User: The target is a seed plant sequence annotated as angiotensin-converting enzyme 2, possibly a single domain. The site is a mostly helical surface, and the binder is a nanobody.

Target sequence: MENVSAASYVRMVQYLIEKCLVYNMNEQECVAALSKHANIQPVIVATIWKELKKENKDFFKSYLRKMEDMRIVDEDDE

Starting nanobody: QVQLQESGGGLVQAGGSLRLSCAVSGSLAKQFQFGWYRQAPGKQREFVASITPLGLKTYRDSVKGRFTISRDNAKNTVYLQMNSLKPEDTAVYYCNADGFPDAPGLEILGYWGQGTQVTVSS

In silico complex, binder last:
Amino acid sequence: MENVSAASYVRMVQYLIEKCLVYNMNEQECVAALSKHANIQPVIVATIWKELKKENKDFFKSYLRKMEDMRIVDEDDE
Amino acid sequence: QVQLQESGGGLVQAGGSLRLSCAVSGSLAKQFQFGWYRQAPGKQREFVASITPLGLKTYRDSVKGRFTISRDNAKNTVYLQMNSLKPEDTAVYYCNADGFPDAPGLEILGYWGQGTQVTVSS
């Protein structure tokens, strides 16, 4: 087996998406960051993001609401 | 280095339950993504479930609703609760840990346990 298996590749992309979540990125920001800095095709990032969201609906609902509040509330982004 | 030790496997009747544990030794275990994989005789190792540091979970379709992955960061332990077991769940189950250091290149540091046998009889 000369290449990383498809499952291992998906697990790597999920980890990278989680790093983006730690930095309070939305889907489009994550796609842009990983395509630019990790050379991952945008369609792969978007597909895995959507699958994670489907399997973790409560997490993403809370996460996206928290992120919107942080961007609407007038506080430092330092 | 990270070391992984699985436990909790055994023989169980179809419809029964087992809880697998994966003890993780080493620093920075809280930053690791963990997974469970399984391998039946004569088959390729297949993904079962994963959990990220933030608690994001993913499951193989055939185990959704029956298996639950969880982690206890204080005890550095990952669990796989297996309910409604079927004979096709018979396999050696492996714990996996992927560490992603904050180094350039986004390198993956992968670690595997030695496996624990799960046998589901009809």

How do the two meet?

Reply: The structures and outcomes here are all computed predictions, with nothing measured in a lab. Numbering runs sequentially along each chain, not by an antibody scheme.

The binder's CDR2 loop lies against target Glu18, Leu21, Glu55, Asn56, Phe59 and Phe60, while CDR3 reaches target Met12 and Tyr15. From the binder's framework, Phe47 touches target Arg11 and Lys64 forms a salt bridge with target Glu55. Each round is compared with the reference, the best design so far.

User: Binder Thr58, in CDR2, rests against target Glu55. What does p.Thr58Phe do?

Reply: It is predicted to impair binding, so the starting design stays the reference. The variant has no reliable placement on the target, which leaves its contacts unknown. A phenyl ring may be too bulky for the space that threonine occupies.

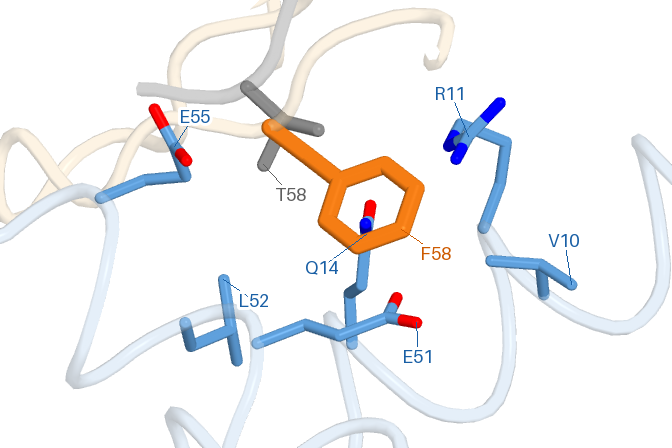
The p.Thr58Phe change, with the old side chain in gray, the new one in orange and target residues, including Gln14, Leu52 and Glu55, in blue. Dashes in these pictures mark polar contacts in a single prediction; a bond that most other predictions lack is treated as absent in the text.

User: Next door, binder Lys57 makes a backbone hydrogen bond to target Asn56. What about p.Lys57Leu?

Reply: It ranks about level with the reference and is not kept. Leucine makes the same bond, and binder Tyr37 gains contact with target Arg11. Because the bond uses the backbone, the side chain probably matters little to it.

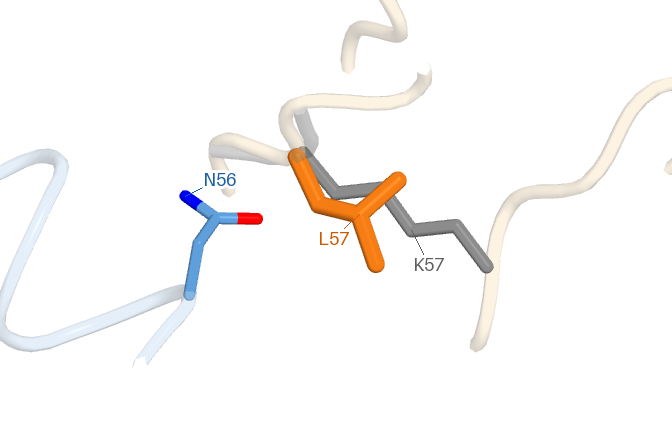
The p.Lys57Leu change beside target Asn56.

User: In CDR3, Phe100 lies against target Met12 and Tyr15, with a backbone hydrogen bond to the latter. How does p.Phe100Met fare?

Reply: Predicted binding is essentially unchanged, and Phe100 stays. Methionine touches the same target residues, though the hydrogen bond is gone. Neither that bond nor the aromatic ring appears essential.

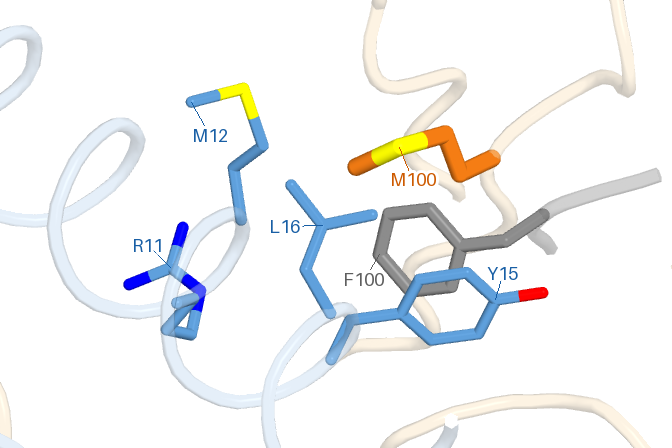
The p.Phe100Met change with target Arg11, Met12, Tyr15 and Leu16.

User: Gln33, in CDR1, only grazes target Arg11 and Gln14. What happens with p.Gln33Gly?

Reply: This is expected to hurt greatly and is dropped. No dependable arrangement of the complex emerges. The light contacts hardly explain so large an effect, but glycine may loosen the loop or leave a gap where a polar side chain fits.

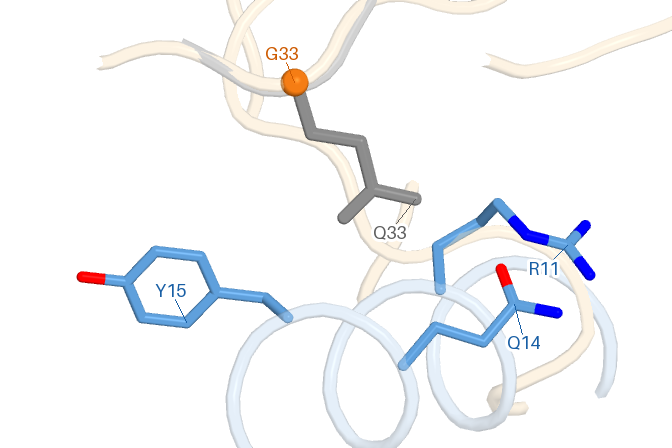
The p.Gln33Gly variant laid onto the earlier design's pose, with target Arg11, Gln14 and Tyr15.

User: Asp98, in CDR3, has only marginal contact with target Arg11. What does p.Asp98Leu do?

Reply: It is predicted to improve binding by a large margin and becomes the reference. Leu98 packs against target Arg11, binder Gln33 now touches and hydrogen-bonds to that arginine, and binder Leu56 gains contact with target Leu52.

An acid might seem the natural partner for arginine, but this aspartate makes no salt bridge to it. Arginine also has a hydrocarbon stem and a flat face, and leucine plausibly covers part of that surface, steadying the side chain for other partners.

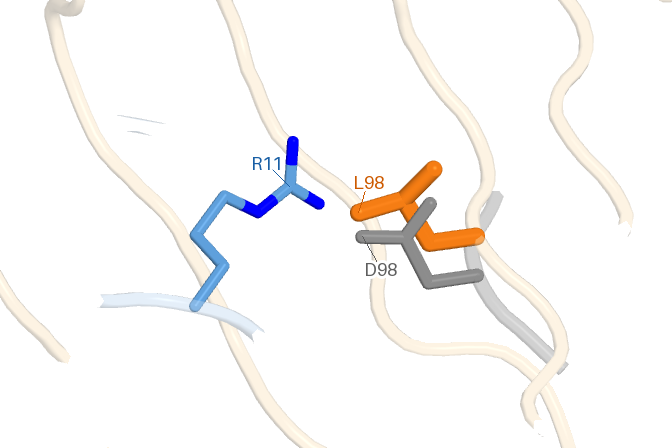
The p.Asp98Leu change beside target Arg11.

User: Gly35, in CDR1, sits just within reach of target Arg11. What about p.Gly35Tyr?

Reply: The variant ranks far lower, so glycine stays. Tyrosine does lie against target Arg11, and binder Leu54 gains contact with target Leu21. However, binder Gln33 loses its packing and a hydrogen bond with the arginine, and binder Leu56 loses target Leu52. The ring probably crowds out a more favorable arrangement.

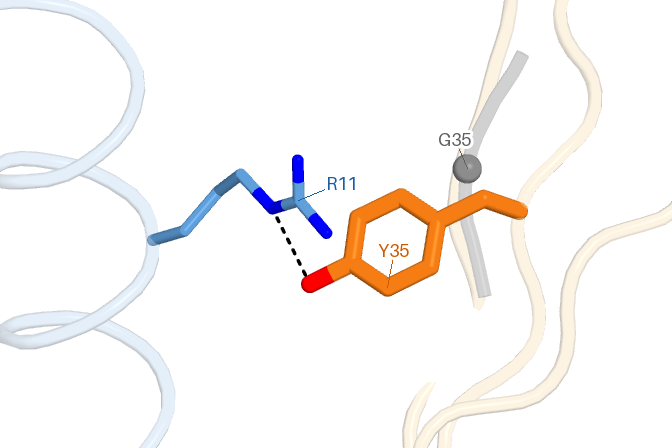
The p.Gly35Tyr change beside target Arg11.

User: In the reference, CDR2's Leu54 touches target Glu18 and Phe59 and makes a backbone hydrogen bond to that glutamate. How does p.Leu54Lys come out?

Reply: It is predicted to impair binding severely and is not kept. The nanobody cannot be placed with confidence. Although lysine could in principle pair with the glutamate, the position seems to need nonpolar contact beside target Phe59, where a charge would be costly to bury.

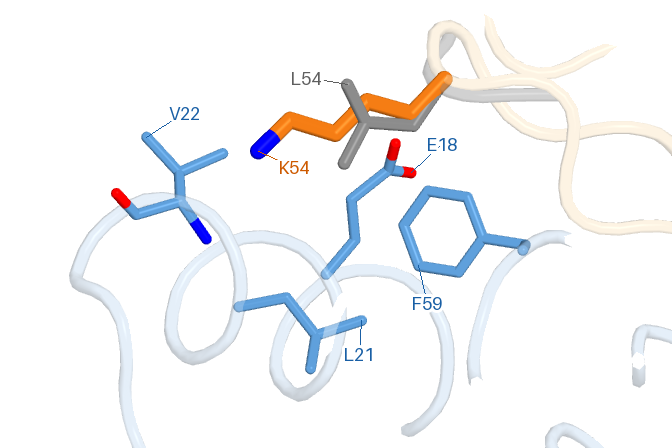
The p.Leu54Lys variant laid onto the earlier design's pose, with target Glu18, Leu21, Val22 and Phe59.

User: Binder Phe100 still contacts target Met12 and Tyr15. What does p.Phe100Arg do?

Reply: It is expected neither to help nor to hurt, and the reference stands. Arginine only brushes target Tyr15, and binder Asp102 loses a salt bridge with target Lys19, while binder Phe47 gains contact with target Arg11. Together with the methionine result, this suggests a tolerant position, despite its visible packing.

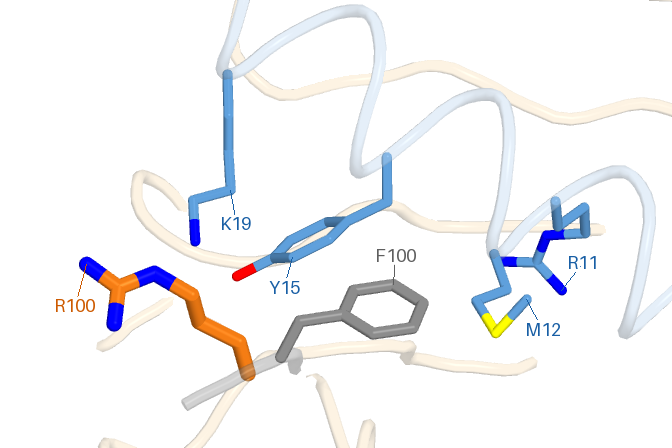
The p.Phe100Arg change with target Arg11, Met12, Tyr15 and Lys19.

User: Leu56, in CDR2, sits among target Leu52, Asn56 and Phe59. What happens with p.Leu56Phe?

Reply: That design ranks far lower and is set aside. Its position on the target is too uncertain to describe contacts. Both side chains are hydrophobic, so shape is the likely issue: a rigid ring may not fit where branched leucine does.

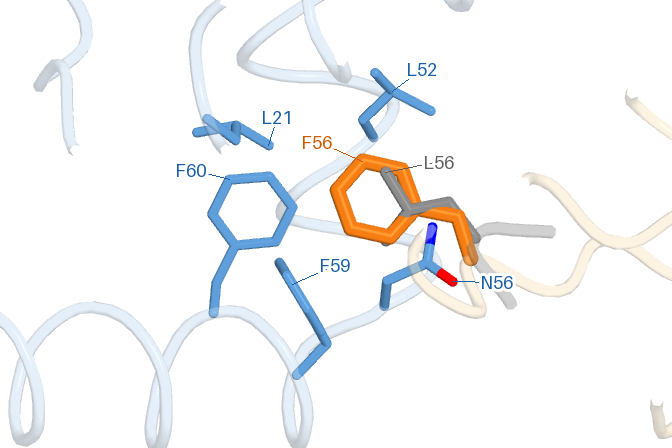
The p.Leu56Phe change with target Leu21, Leu52, Asn56, Phe59 and Phe60.

User: Binder Gln33 now packs against target Arg11 and hydrogen-bonds to its backbone and side chain. What about p.Gln33Tyr?

Reply: The change is expected to hurt badly, so glutamine stays. Tyrosine lies against target Tyr15 and Glu18 instead. Binder Phe47 and Thr58 gain contact with target Arg11 and Gln14, respectively, but binder Leu56 loses target Leu52, and binder Phe100 loses its backbone bond to target Tyr15. Since glycine also ranks far lower, glutamine's size and amide group both seem to suit this spot.

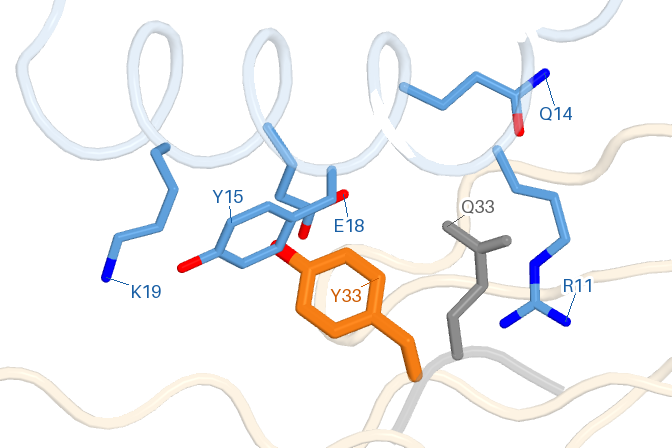
The p.Gln33Tyr change with target Arg11, Gln14, Tyr15, Glu18 and Lys19.

User: Pro53, in CDR2, skims target Glu18. How does p.Pro53Arg fare?

Reply: It is predicted to improve binding and joins Leu98 in the reference. Arginine also only skims the glutamate. Elsewhere, binder Phe47 gains a backbone-to-backbone hydrogen bond with target Glu2, while binder Gln33 and Leu54 stop packing against target Arg11 and Phe59, respectively. These contacts do not clearly explain the gain. Longer-range attraction to the glutamate, or release of proline's backbone constraint, may contribute.

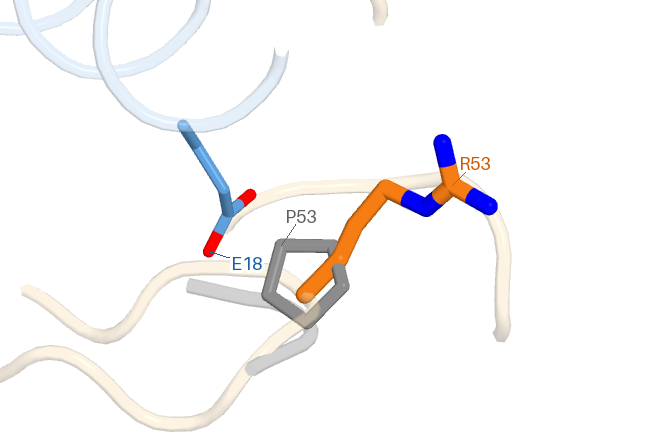
The p.Pro53Arg change beside target Glu18.

User: Binder Leu56 still touches target Leu52, Asn56 and Phe59. What does p.Leu56Lys do?

Reply: It ranks far below the reference and is discarded. The prediction settles on no trustworthy complex. Lysine would bring a charge into a largely nonpolar patch. Given the phenylalanine result, this patch appears selective for both hydrophobicity and shape.

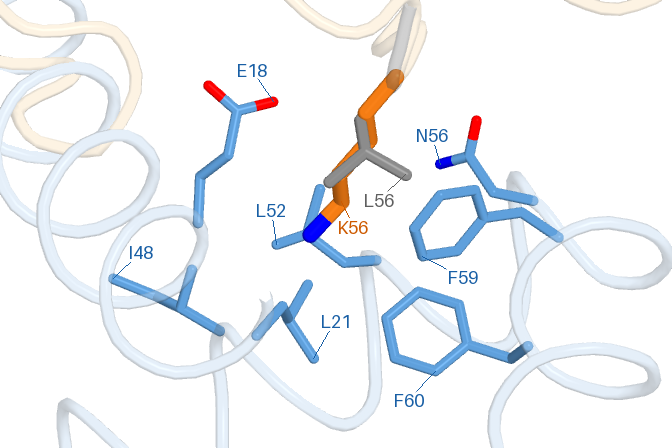
The p.Leu56Lys variant laid onto the earlier design's pose, with target residues including Leu52, Asn56 and Phe59.

User: Ala103, in CDR3, has no consistent contact with the target. What about p.Ala103Ile?

Reply: It is expected to hurt, and alanine stays. Isoleucine finds no lasting contact either, and binder Lys64 stops packing against target Glu55. There is no direct explanation in the contacts, though a bulkier, branched residue might alter the loop's shape.

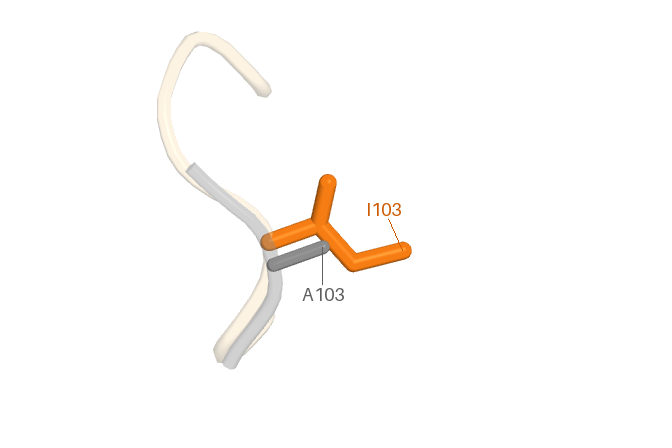
The p.Ala103Ile change, with no target residue close enough to be drawn.

User: Thr52, in CDR2, hydrogen-bonds to target Glu18. What happens with p.Thr52Val?

Reply: This is predicted to impair binding greatly and is not carried forward. No bound position can be assigned reliably. Valine is nearly the same size and shape as threonine but has a methyl in place of the hydroxyl, which points to the hydrogen bond as the important feature.

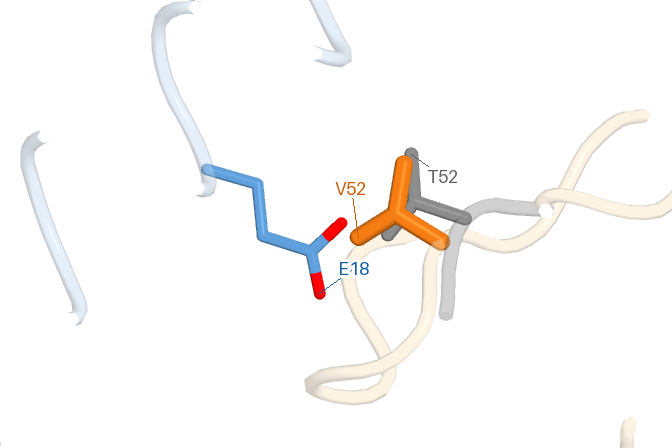
The p.Thr52Val change beside target Glu18.

User: Asn96, in CDR3, hydrogen-bonds to target Arg11. How does p.Asn96Asp come out?

Reply: It ranks higher and becomes the reference, retaining Arg53 and Leu98. The hydrogen bond turns into a salt bridge with target Arg11. Aspartate closely matches asparagine in shape, so it probably adds charge attraction without disturbing the fit. The contrast with binder position 98 suggests that an acid needs the proper geometry as well as proximity.

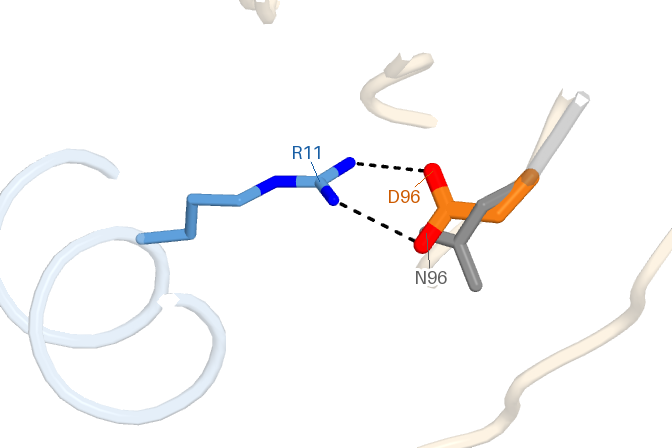
The p.Asn96Asp change beside target Arg11.

User: Binder Thr52 keeps its hydrogen bond to target Glu18 in this reference. What does p.Thr52Met do?

Reply: It is expected to hurt substantially, so threonine stays. Methionine trades the bond for packing against target Gln14 and Leu52. Binder Arg53 gains a backbone hydrogen bond to target Glu18, and binder Leu54 and Thr58 reach target Val22 and Glu55, respectively. Meanwhile, binder Tyr37 loses target Val4 and Ala7, and binder Arg45 loses target Val4. As with valine, the missing hydroxyl is a likely cause, and the extra bulk may also shift the nanobody.

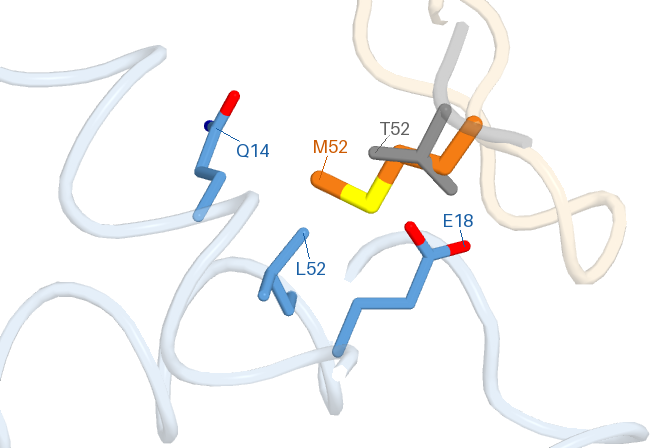
The p.Thr52Met change with target Gln14, Glu18 and Leu52.

User: Which design stands as the best overall?

Reply: The one carrying p.Pro53Arg/p.Asn96Asp/p.Asp98Leu. It ranks far higher than the start, and its interface is predicted with confidence.

Final sequence: QVQLQESGGGLVQAGGSLRLSCAVSGSLAKQFQFGWYRQAPGKQREFVASITRLGLKTYRDSVKGRFTISRDNAKNTVYLQMNSLKPEDTAVYYCDALGFPDAPGLEILGYWGQGTQVTVSS

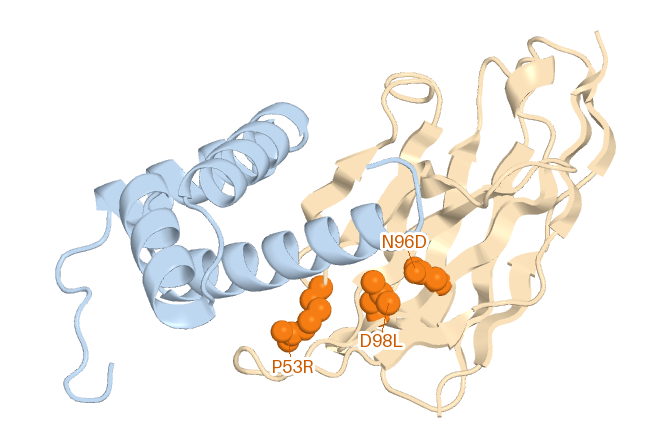
The whole final complex, with the target in pale blue, the binder in pale orange and the side chains that differ from the start as orange spheres.

User: What does this target want from a binder?

Reply: The predictions favor surrounding target Arg11 with complementary binder residues: an acid at position 96 for a salt bridge, leucine at 98 for packing, glutamine at 33 for hydrogen bonds, and glycine at 35, apparently to leave room.

In CDR2, they favor a small hydroxyl-bearing residue at 52 facing target Glu18, leucine at 54 beside target Phe59, and leucine at 56 against target Leu52, Asn56 and Phe59. Arginine is preferred to proline at 53, for uncertain reasons. Framework Tyr37, Arg45, Phe47 and Trp112 cover the target's N-terminal stretch, although no round tests them. Binder positions 57 and 100 tolerate the changes tried.

The predictions disfavor aromatic rings at binder positions 33, 35, 56 and 58, lysine at 54 or 56, glycine at 33, isoleucine at 103, and loss of the hydroxyl at 52. Overall, they favor a close match of shape and chemistry over added bulk, even when the larger side chain makes new contacts.